Edits to a minibinder against a Streptomyces SMI1/KNR4 family protein

The target is an SMI1/KNR4 family protein from Streptomyces.

Target sequence: MDEDEVVRRVREVAESESLPDPAVAATVAEAERQIGFEIPPLLKRLYLEAANGGFGPGDGVLGVPGGEWNGDWSDIVHIHKAIQEDPDENFPSCYIWLYEWGCGIWSLIDCRSPSGFMWAWDPNDGVDKALFAVGMDFKEWMVCALEGRLEIPEKSD

Starting binder sequence: NEPRPLTNPEFARLVEEYRDALEEDPDYRRAREEYERALRRFLLGSRLAPESRVSFYEVQLAKSRLYYQVARVAERNQ

Backbone model:
Amino acid sequence: MDEDEVVRRVREVAESESLPDPAVAATVAEAERQIGFEIPPLLKRLYLEAANGGFGPGDGVLGVPGGEWNGDWSDIVHIHKAIQEDPDENFPSCYIWLYEWGCGIWSLIDCRSPSGFMWAWDPNDGVDKALFAVGMDFKEWMVCALEGRLEIPEKSD
Amino acid sequence: NEPRPLTNPEFARLVEEYRDALEEDPDYRRAREEYERALRRFLLGSRLAPESRVSFYEVQLAKSRLYYQVARVAERNQ
Repeated sequence: MDEDEVVRRVREVAESESLPDPAVAATVAEAERQIGFEIPPLLKRLYLEAANGGFGPGDGVLGVPGGEWNGDWSDIVHIHKAIQEDPDENFPSCYIWLYEWGCGIWSLIDCRSPSGFMWAWDPNDGVDKALFAVGMDFKEWMVCALEGRLEIPEKSD
Repeated sequence: NEPRPLTNPEFARLVEEYRDALEEDPDYRRAREEYERALRRFLLGSRLAPESRVSFYEVQLAKSRLYYQVARVAERNQ
């Protein structure tokens, strides 16, 4: 499934599930300014062309401001700022906290590359072991979600 | 034996289904209060004295403990 097909499929989900309207370009640009890095191109395209969050697994990913909430978090900017202000944690600033599965377990997207390599964060085995790689990029992650194959991240040990 | 991690939709459904049992369970009530307090303190952030602040890690761990209590109560009642 290529990127055009991913966007098309997510647009269909957005219509059938009445997801938030797509974000406008100015809102996405302001979100990028506030977090300090670019949103990976496919994720940005989904926000602009399909829905301001709500797609993906479960209750859906966070949007940019004005879109889909996830639990206590209104958007990717809200949680990013809260985490970056945490004096006791030294989280890399390059991650988007995209979706919380439950039990404090998160899917993250590493924005240092345009493909958006996926990570997970699971607090249950201690803070020094919480972050781990998932072995897929954002497109693969979205394909798994669209095909109903995506599950709570688990370490492979 | 610990239950599998609950997803957010599963948690919401179990809370609705087992509301009465959960409200009577002191371990659930304590875990919910602890999570709500931790989240509130984390969101206040630098408005609090450093010794009163709560880390993001602590909030997520408190949430995990709350989810565990819901799974435990649900399992006991079915």

All structures and outcomes described here are computed predictions, and none has been measured in an experiment.

The first edit to the binder is Pro5Lys, and the predicted outcome for binding is an improvement. In the loop before the binder's first helix, proline rests against target Cys103 and Ile105. Lysine keeps the Cys103 contact and forms a salt bridge with target Asp122. The gain probably comes from a long, positively charged side chain reaching a carboxylate with which proline cannot pair. This variant becomes the running best.

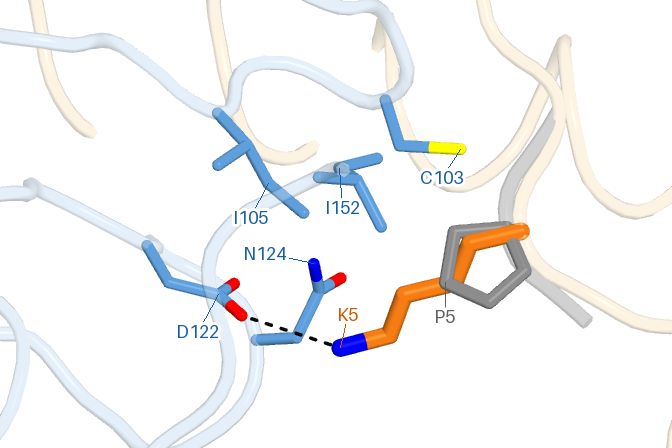
Pro5Lys, with the old side chain in gray, the new one in orange, and target residues including Cys103, Ile105 and Asp122 in blue. Here and below, any dashes link polar atoms that lie close in one sampled model; the discussion ignores those that don't recur across predictions.

In silico, the Leu43Gln variant's affinity is on par with the running best. Both side chains reach from the binder's second helix to target Trp73, so this contact appears to accept a polar residue of similar length. Leu43 stays.

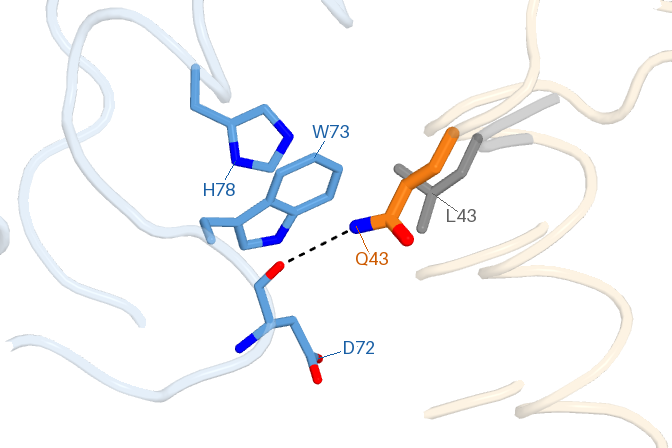
Leu43Gln beside target Asp72, Trp73 and His78.

The Gln60Ala variant, set against the running best, is predicted to be an equivalent binder. Glutamine, in the binder's third helix, hydrogen bonds to target Trp106 and touches Gly104, Trp121 and Pro123. Alanine retains only the Trp121 and Pro123 contacts. The hydrogen bond may bring little net benefit, since burying an amide also costs it its bonds to water. Gln60 stays.

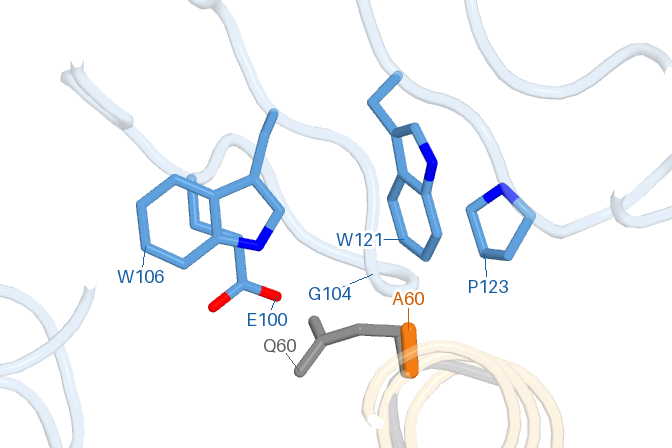
Gln60Ala among target Gly104, Trp106, Trp121 and Pro123.

Against the target, the variant with Tyr57Trp and Tyr67Lys is predicted to perform far worse than the running best. Both edits lie in the third helix. Binder Tyr57 lies against target Trp121, Pro123, Gly126 and Val127 and hydrogen bonds to the Pro123 backbone, whereas tryptophan leaves that patch and only grazes Asp86 and Glu89. Binder Tyr67 covers target Gly102 and Cys103, while lysine reaches only Gly102. The salt bridge from binder Lys5 also disappears. A ring too large at 57 and a lost flat surface at 67 could each contribute, and neither edit is kept.

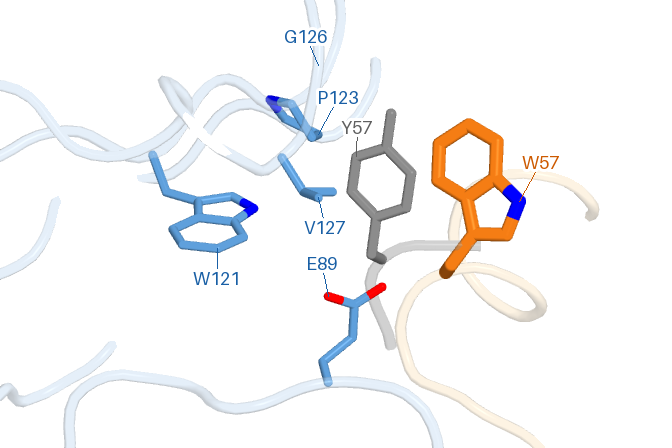
Tyr57Trp with target Glu89, Trp121, Pro123 and Val127.

Next comes Pro9Gln, which leaves predicted binding unchanged. Proline, early in the binder's first helix, touches target Asp59. Glutamine adds a hydrogen bond to that aspartate and a contact with target Gly58. Competition from water may explain why the new bond earns nothing, and Pro9 stays.

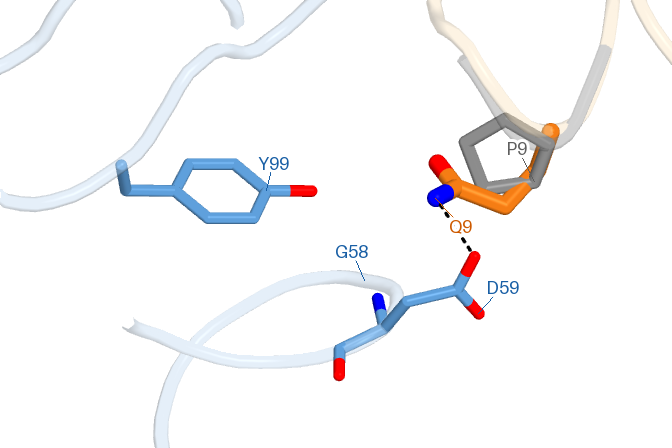
Pro9Gln near target Gly58, Asp59 and Tyr99.

The computed affinity of the Phe56Tyr variant declines relative to the running best. Phenylalanine projects from the third helix into a hydrophobic pocket made of target Trp73, Ile79, Ile83, Phe91, Trp97, Trp106 and Trp121. Tyrosine hydrogen bonds to Trp73 and Trp106 but gives up close packing with Trp106 and Trp121. Binder Tyr57 also loses target Trp121, and binder Gln60 loses its hydrogen bond. The pocket seems to fit a plain ring better, even when a hydroxyl finds partners. Phe56 stays.

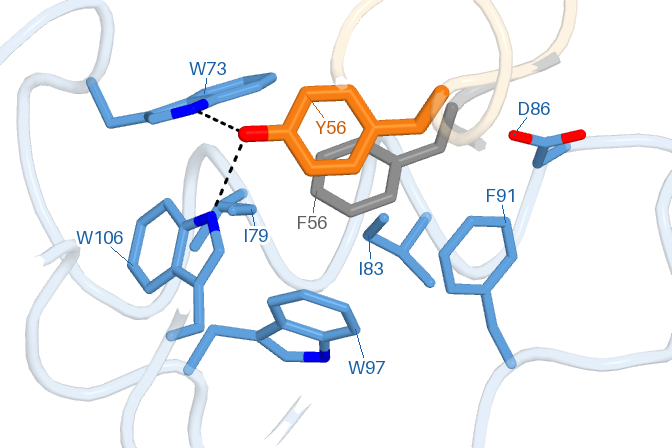
Phe56Tyr surrounded by target Trp73, Ile79, Ile83, Phe91, Trp97 and Trp106.

The variant combining Pro9Arg and Tyr57Leu is modelled as equivalent to the running best in binding. Arginine forms a salt bridge with target Asp59 and a hydrogen bond to the Gly58 backbone. Leucine keeps tyrosine's contacts with target Trp121, Pro123 and Val127, without the Gly126 contact or the backbone hydrogen bond. Nonpolar contact may be enough at 57, although a gain from one edit could be masking a loss from the other. Neither is carried forward.

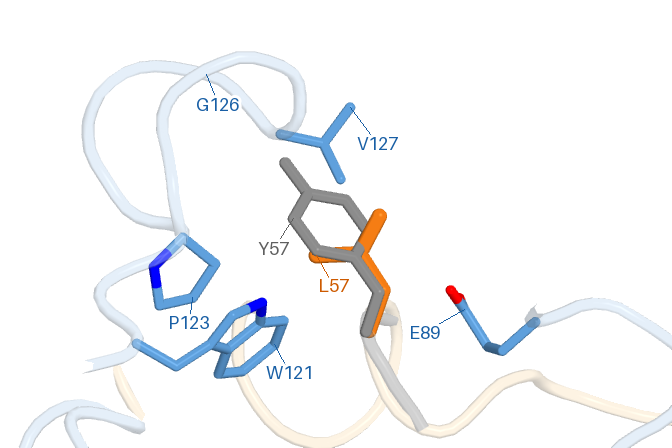
Tyr57Leu beside target Trp121, Pro123, Gly126 and Val127.

Against the target, the Phe42Tyr variant is expected to perform on par with the running best. Phenylalanine, in the second helix, meets target Trp73, Ala82 and Asp86. Tyrosine holds on to Trp73 and Ala82, suggesting that the ring does the work and that a hydroxyl is more easily housed here than at binder position 56. Phe42 stays.

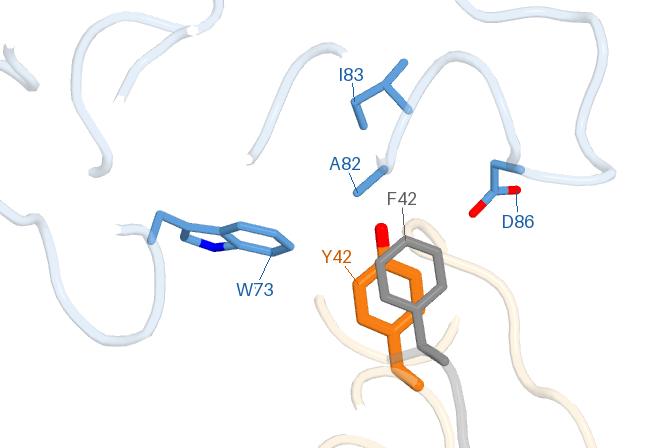
Phe42Tyr with target Trp73, Ala82, Ile83 and Asp86.

The binder receives Leu39Ile, and the prediction is no change in binding. Either isomer at this second-helix position leans on target Asp72, so moving the branch point appears to matter little. Leu39 stays.

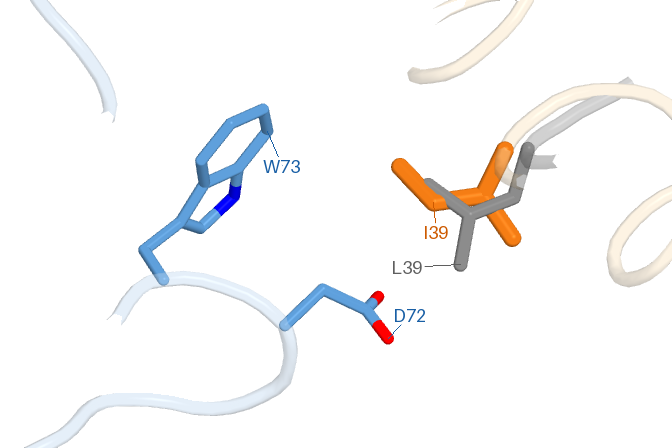
Leu39Ile next to target Asp72 and Trp73.

In silico, the Ser64Ile variant's affinity falls below that of the running best. Serine, in the third helix, touches target Cys103 and hydrogen bonds to Asn124. Isoleucine contacts both, as well as target Pro123, but cannot make that bond. Binder Tyr57 and Gln60 also lose their hydrogen bonds to the target. Earlier variants tolerate losing each of those, so their loss here may be a sign that the bulkier side chain disturbs how the helix sits. Ser64 stays.

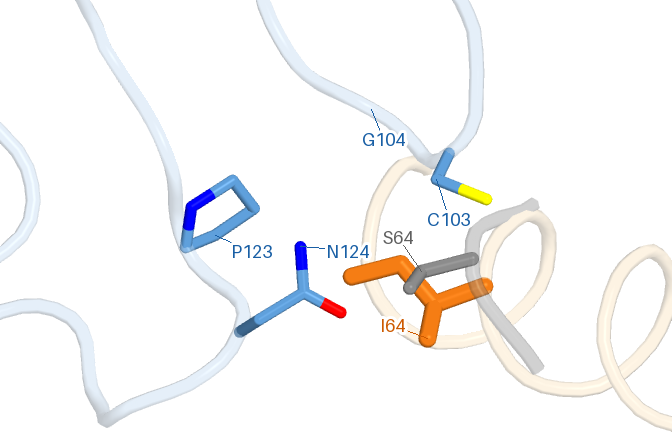
Ser64Ile among target Cys103, Gly104, Pro123 and Asn124.

The variant with Phe42Tyr and Ser64Ala, set against the running best, is predicted to bind equally well. Tyrosine now touches only target Trp73, and alanine keeps target Cys103 while dropping the bond to Asn124. Among other shifts, binder Tyr35 loses its hydrogen bond to target Asp72. Since Phe42Tyr alone is neutral, the serine hydroxyl looks dispensable, which points to bulk as the trouble with isoleucine. Neither edit is kept.

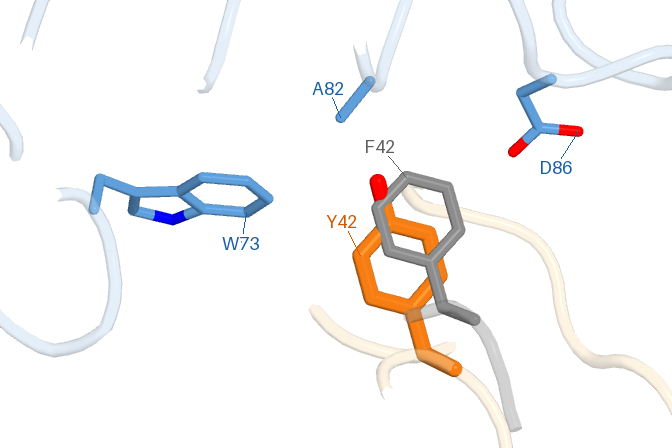
Phe42Tyr alongside target Trp73, Ala82 and Asp86.

Against the target, the variant with Leu39Met and Ser64Thr is modelled to perform worse than the running best. Methionine adds target Trp73 to the existing Asp72 contact. Threonine preserves the hydrogen bond to target Asn124 and adds another to the Cys103 backbone. Yet binder Tyr57 and Gln60 lose their hydrogen bonds, just as with Ser64Ile. Threonine and isoleucine both branch next to the backbone, so crowding at 64 is a plausible cause, though methionine is not tested separately. Both edits are dropped.

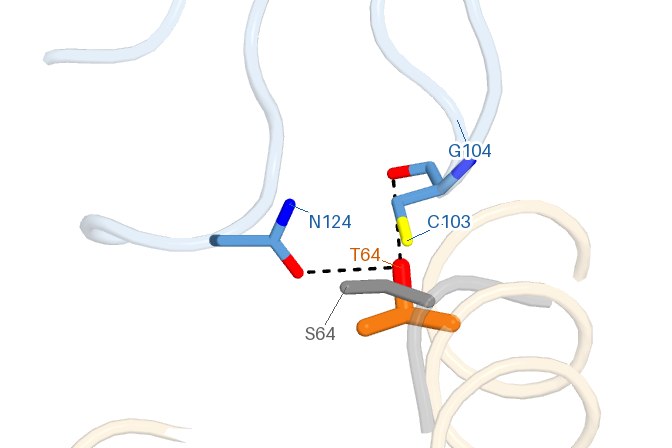
Ser64Thr with target Cys103, Gly104 and Asn124.

The edit Leu61Lys is made, and computed binding stays about the same. Leucine, in the third helix, only skims target Pro123 and Asn124. Lysine makes fuller contact with Pro123 but gains no salt bridge, as might be expected at the rim of an interface. Leu61 stays.

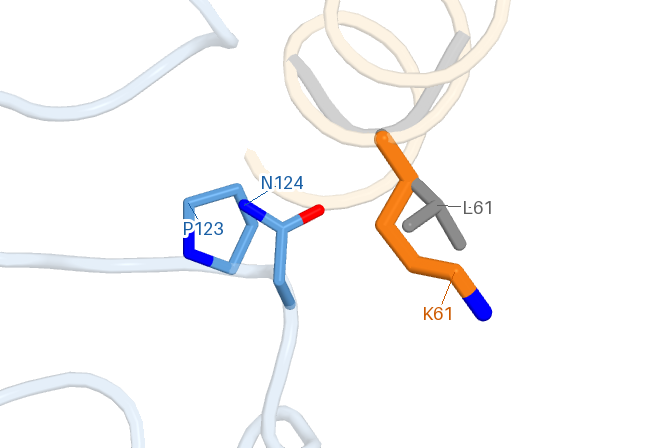
Leu61Lys near target Pro123 and Asn124.

With Leu43Ile and Ser64Ile together, predicted affinity drops far below that of the running best. Isoleucine at 43 touches target Trp73, as leucine does. Isoleucine at 64 again presses against target Cys103, Pro123 and Asn124, and the hydrogen bonds from binder positions 57, 60 and 64 are gone. The decline is larger than with Ser64Ile alone, suggesting an added cost from Leu43Ile in this setting, which the contacts do not explain. Neither edit is kept.

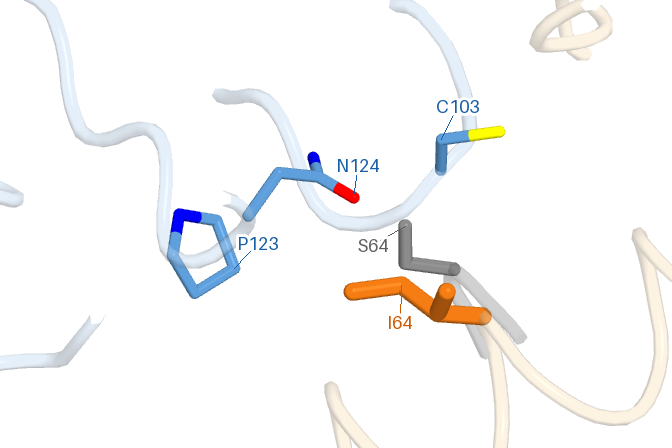
Ser64Ile beside target Cys103, Pro123 and Asn124.

The variant with Tyr35Phe and Tyr57Pro, set against the running best, is predicted to be a stronger binder. In the second helix, phenylalanine gives up tyrosine's hydrogen bond to target Asp72 and hardly reaches that residue. Proline at 57 keeps target Trp121 and Val127 and trades Pro123 and Gly126 for Glu89 and Phe91, while binder Leu61 settles against target Pro123. Proline is often comfortable in the first turn of a helix, so it may steady the third helix while offering a compact nonpolar surface. Neither edit is tested alone, so the credit belongs to the pair. Both join Pro5Lys in the new running best.

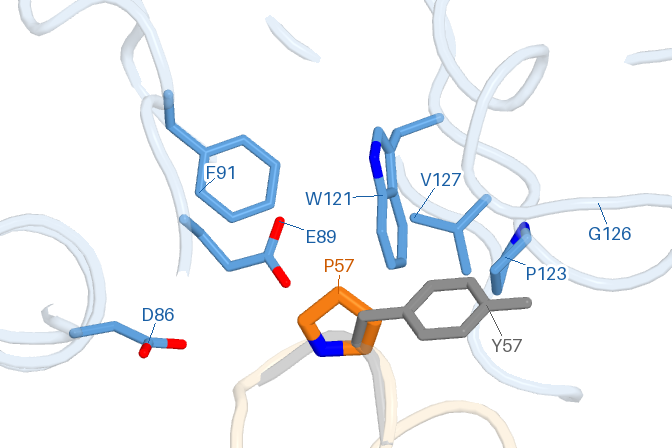
Tyr57Pro among target Glu89, Phe91, Trp121, Pro123 and Val127.

Against the target, the variant with Leu6Glu and Phe42Gly is predicted to perform far worse than the running best. Its placement on the target is too uncertain for new contacts to be read. In the running best, binder Leu6, in the opening loop, lightly brushes target Trp101, Gly102 and Cys103, while binder Phe42 lies against target Trp73, Ala82, Ile83 and Asp86. Glycine removes that ring and tends to destabilize helices, and glutamate brings negative charge toward an acidic target. Either could contribute, and both edits are discarded.

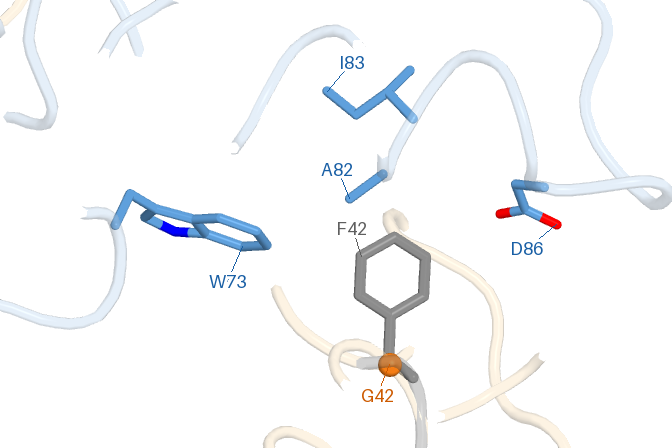
Phe42Gly, superimposed on the earlier design's pose, with target Trp73, Ala82, Ile83 and Asp86.

The edits Phe35Leu and Tyr67Asp are made together, and the predicted outcome for binding is a steep decline. Again, no reliable bound arrangement emerges. Before the edits, binder Phe35 has only a glancing contact with target Asp72, whereas binder Tyr67 covers target Gly102 and Cys103. Replacing that ring with a short acid, near a loop adjoining target Glu100, seems the likelier cause, but an effect of leucine cannot be excluded. Neither edit is kept.

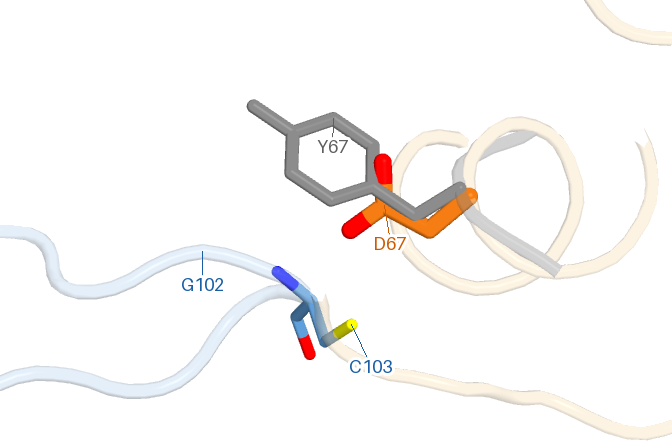
Tyr67Asp, superimposed on the earlier design's pose, with target Gly102 and Cys103.

The best design overall carries Pro5Lys, Tyr35Phe and Tyr57Pro. It is predicted to bind far better than the starting design, and its interface is modelled with confidence.

Final binder sequence: NEPRKLTNPEFARLVEEYRDALEEDPDYRRAREEFERALRRFLLGSRLAPESRVSFPEVQLAKSRLYYQVARVAERNQ

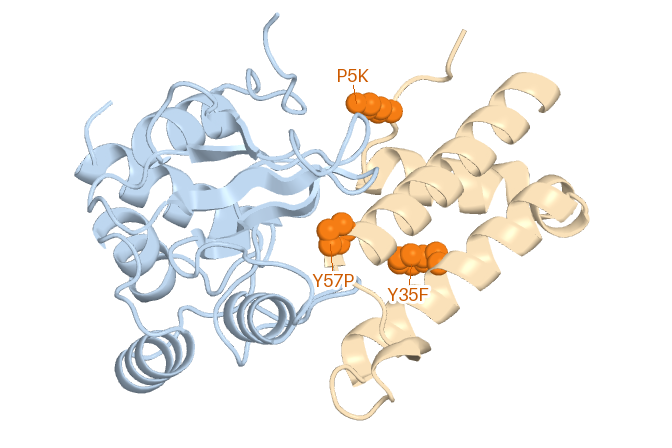
The whole final complex, with the target in pale blue, the binder in pale orange, and the side chains from Pro5Lys, Tyr35Phe and Tyr57Pro as orange spheres.

The predictions favor an interface built around the binder's third helix. Binder Phe56 fills the target's pocket of aromatic residues and isoleucines, where phenylalanine does better than tyrosine. Beside it, a compact nonpolar residue suits position 57, against target Trp121 and Val127, with proline favored when paired with Tyr35Phe. Position 64, next to target Cys103 and Asn124, is best kept as small as serine or alanine. Aromatic rings appear worth keeping at 42, against target Trp73, and at 67, over target Gly102 and Cys103, although they are removed only in paired edits.

Around this core, the predictions favor lysine at binder position 5, facing target Asp122. Binder Lys63 forms salt bridges with target Asp72 and Glu100, and binder Asn8 hydrogen bonds to the target backbone at Glu100 and Trp101, but neither position is varied. Binder positions 9, 39, 43, 60 and 61 each accept at least one substitution without predicted gain, and an added hydrogen bond is no guarantee of improvement. The predictions argue against a hydroxyl on the ring at 56 and branched side chains at 64. With less certainty about the individual edits, they also argue against tryptophan at 57, a charged residue at 67, glycine at 42, isoleucine at 43 and glutamate at 6.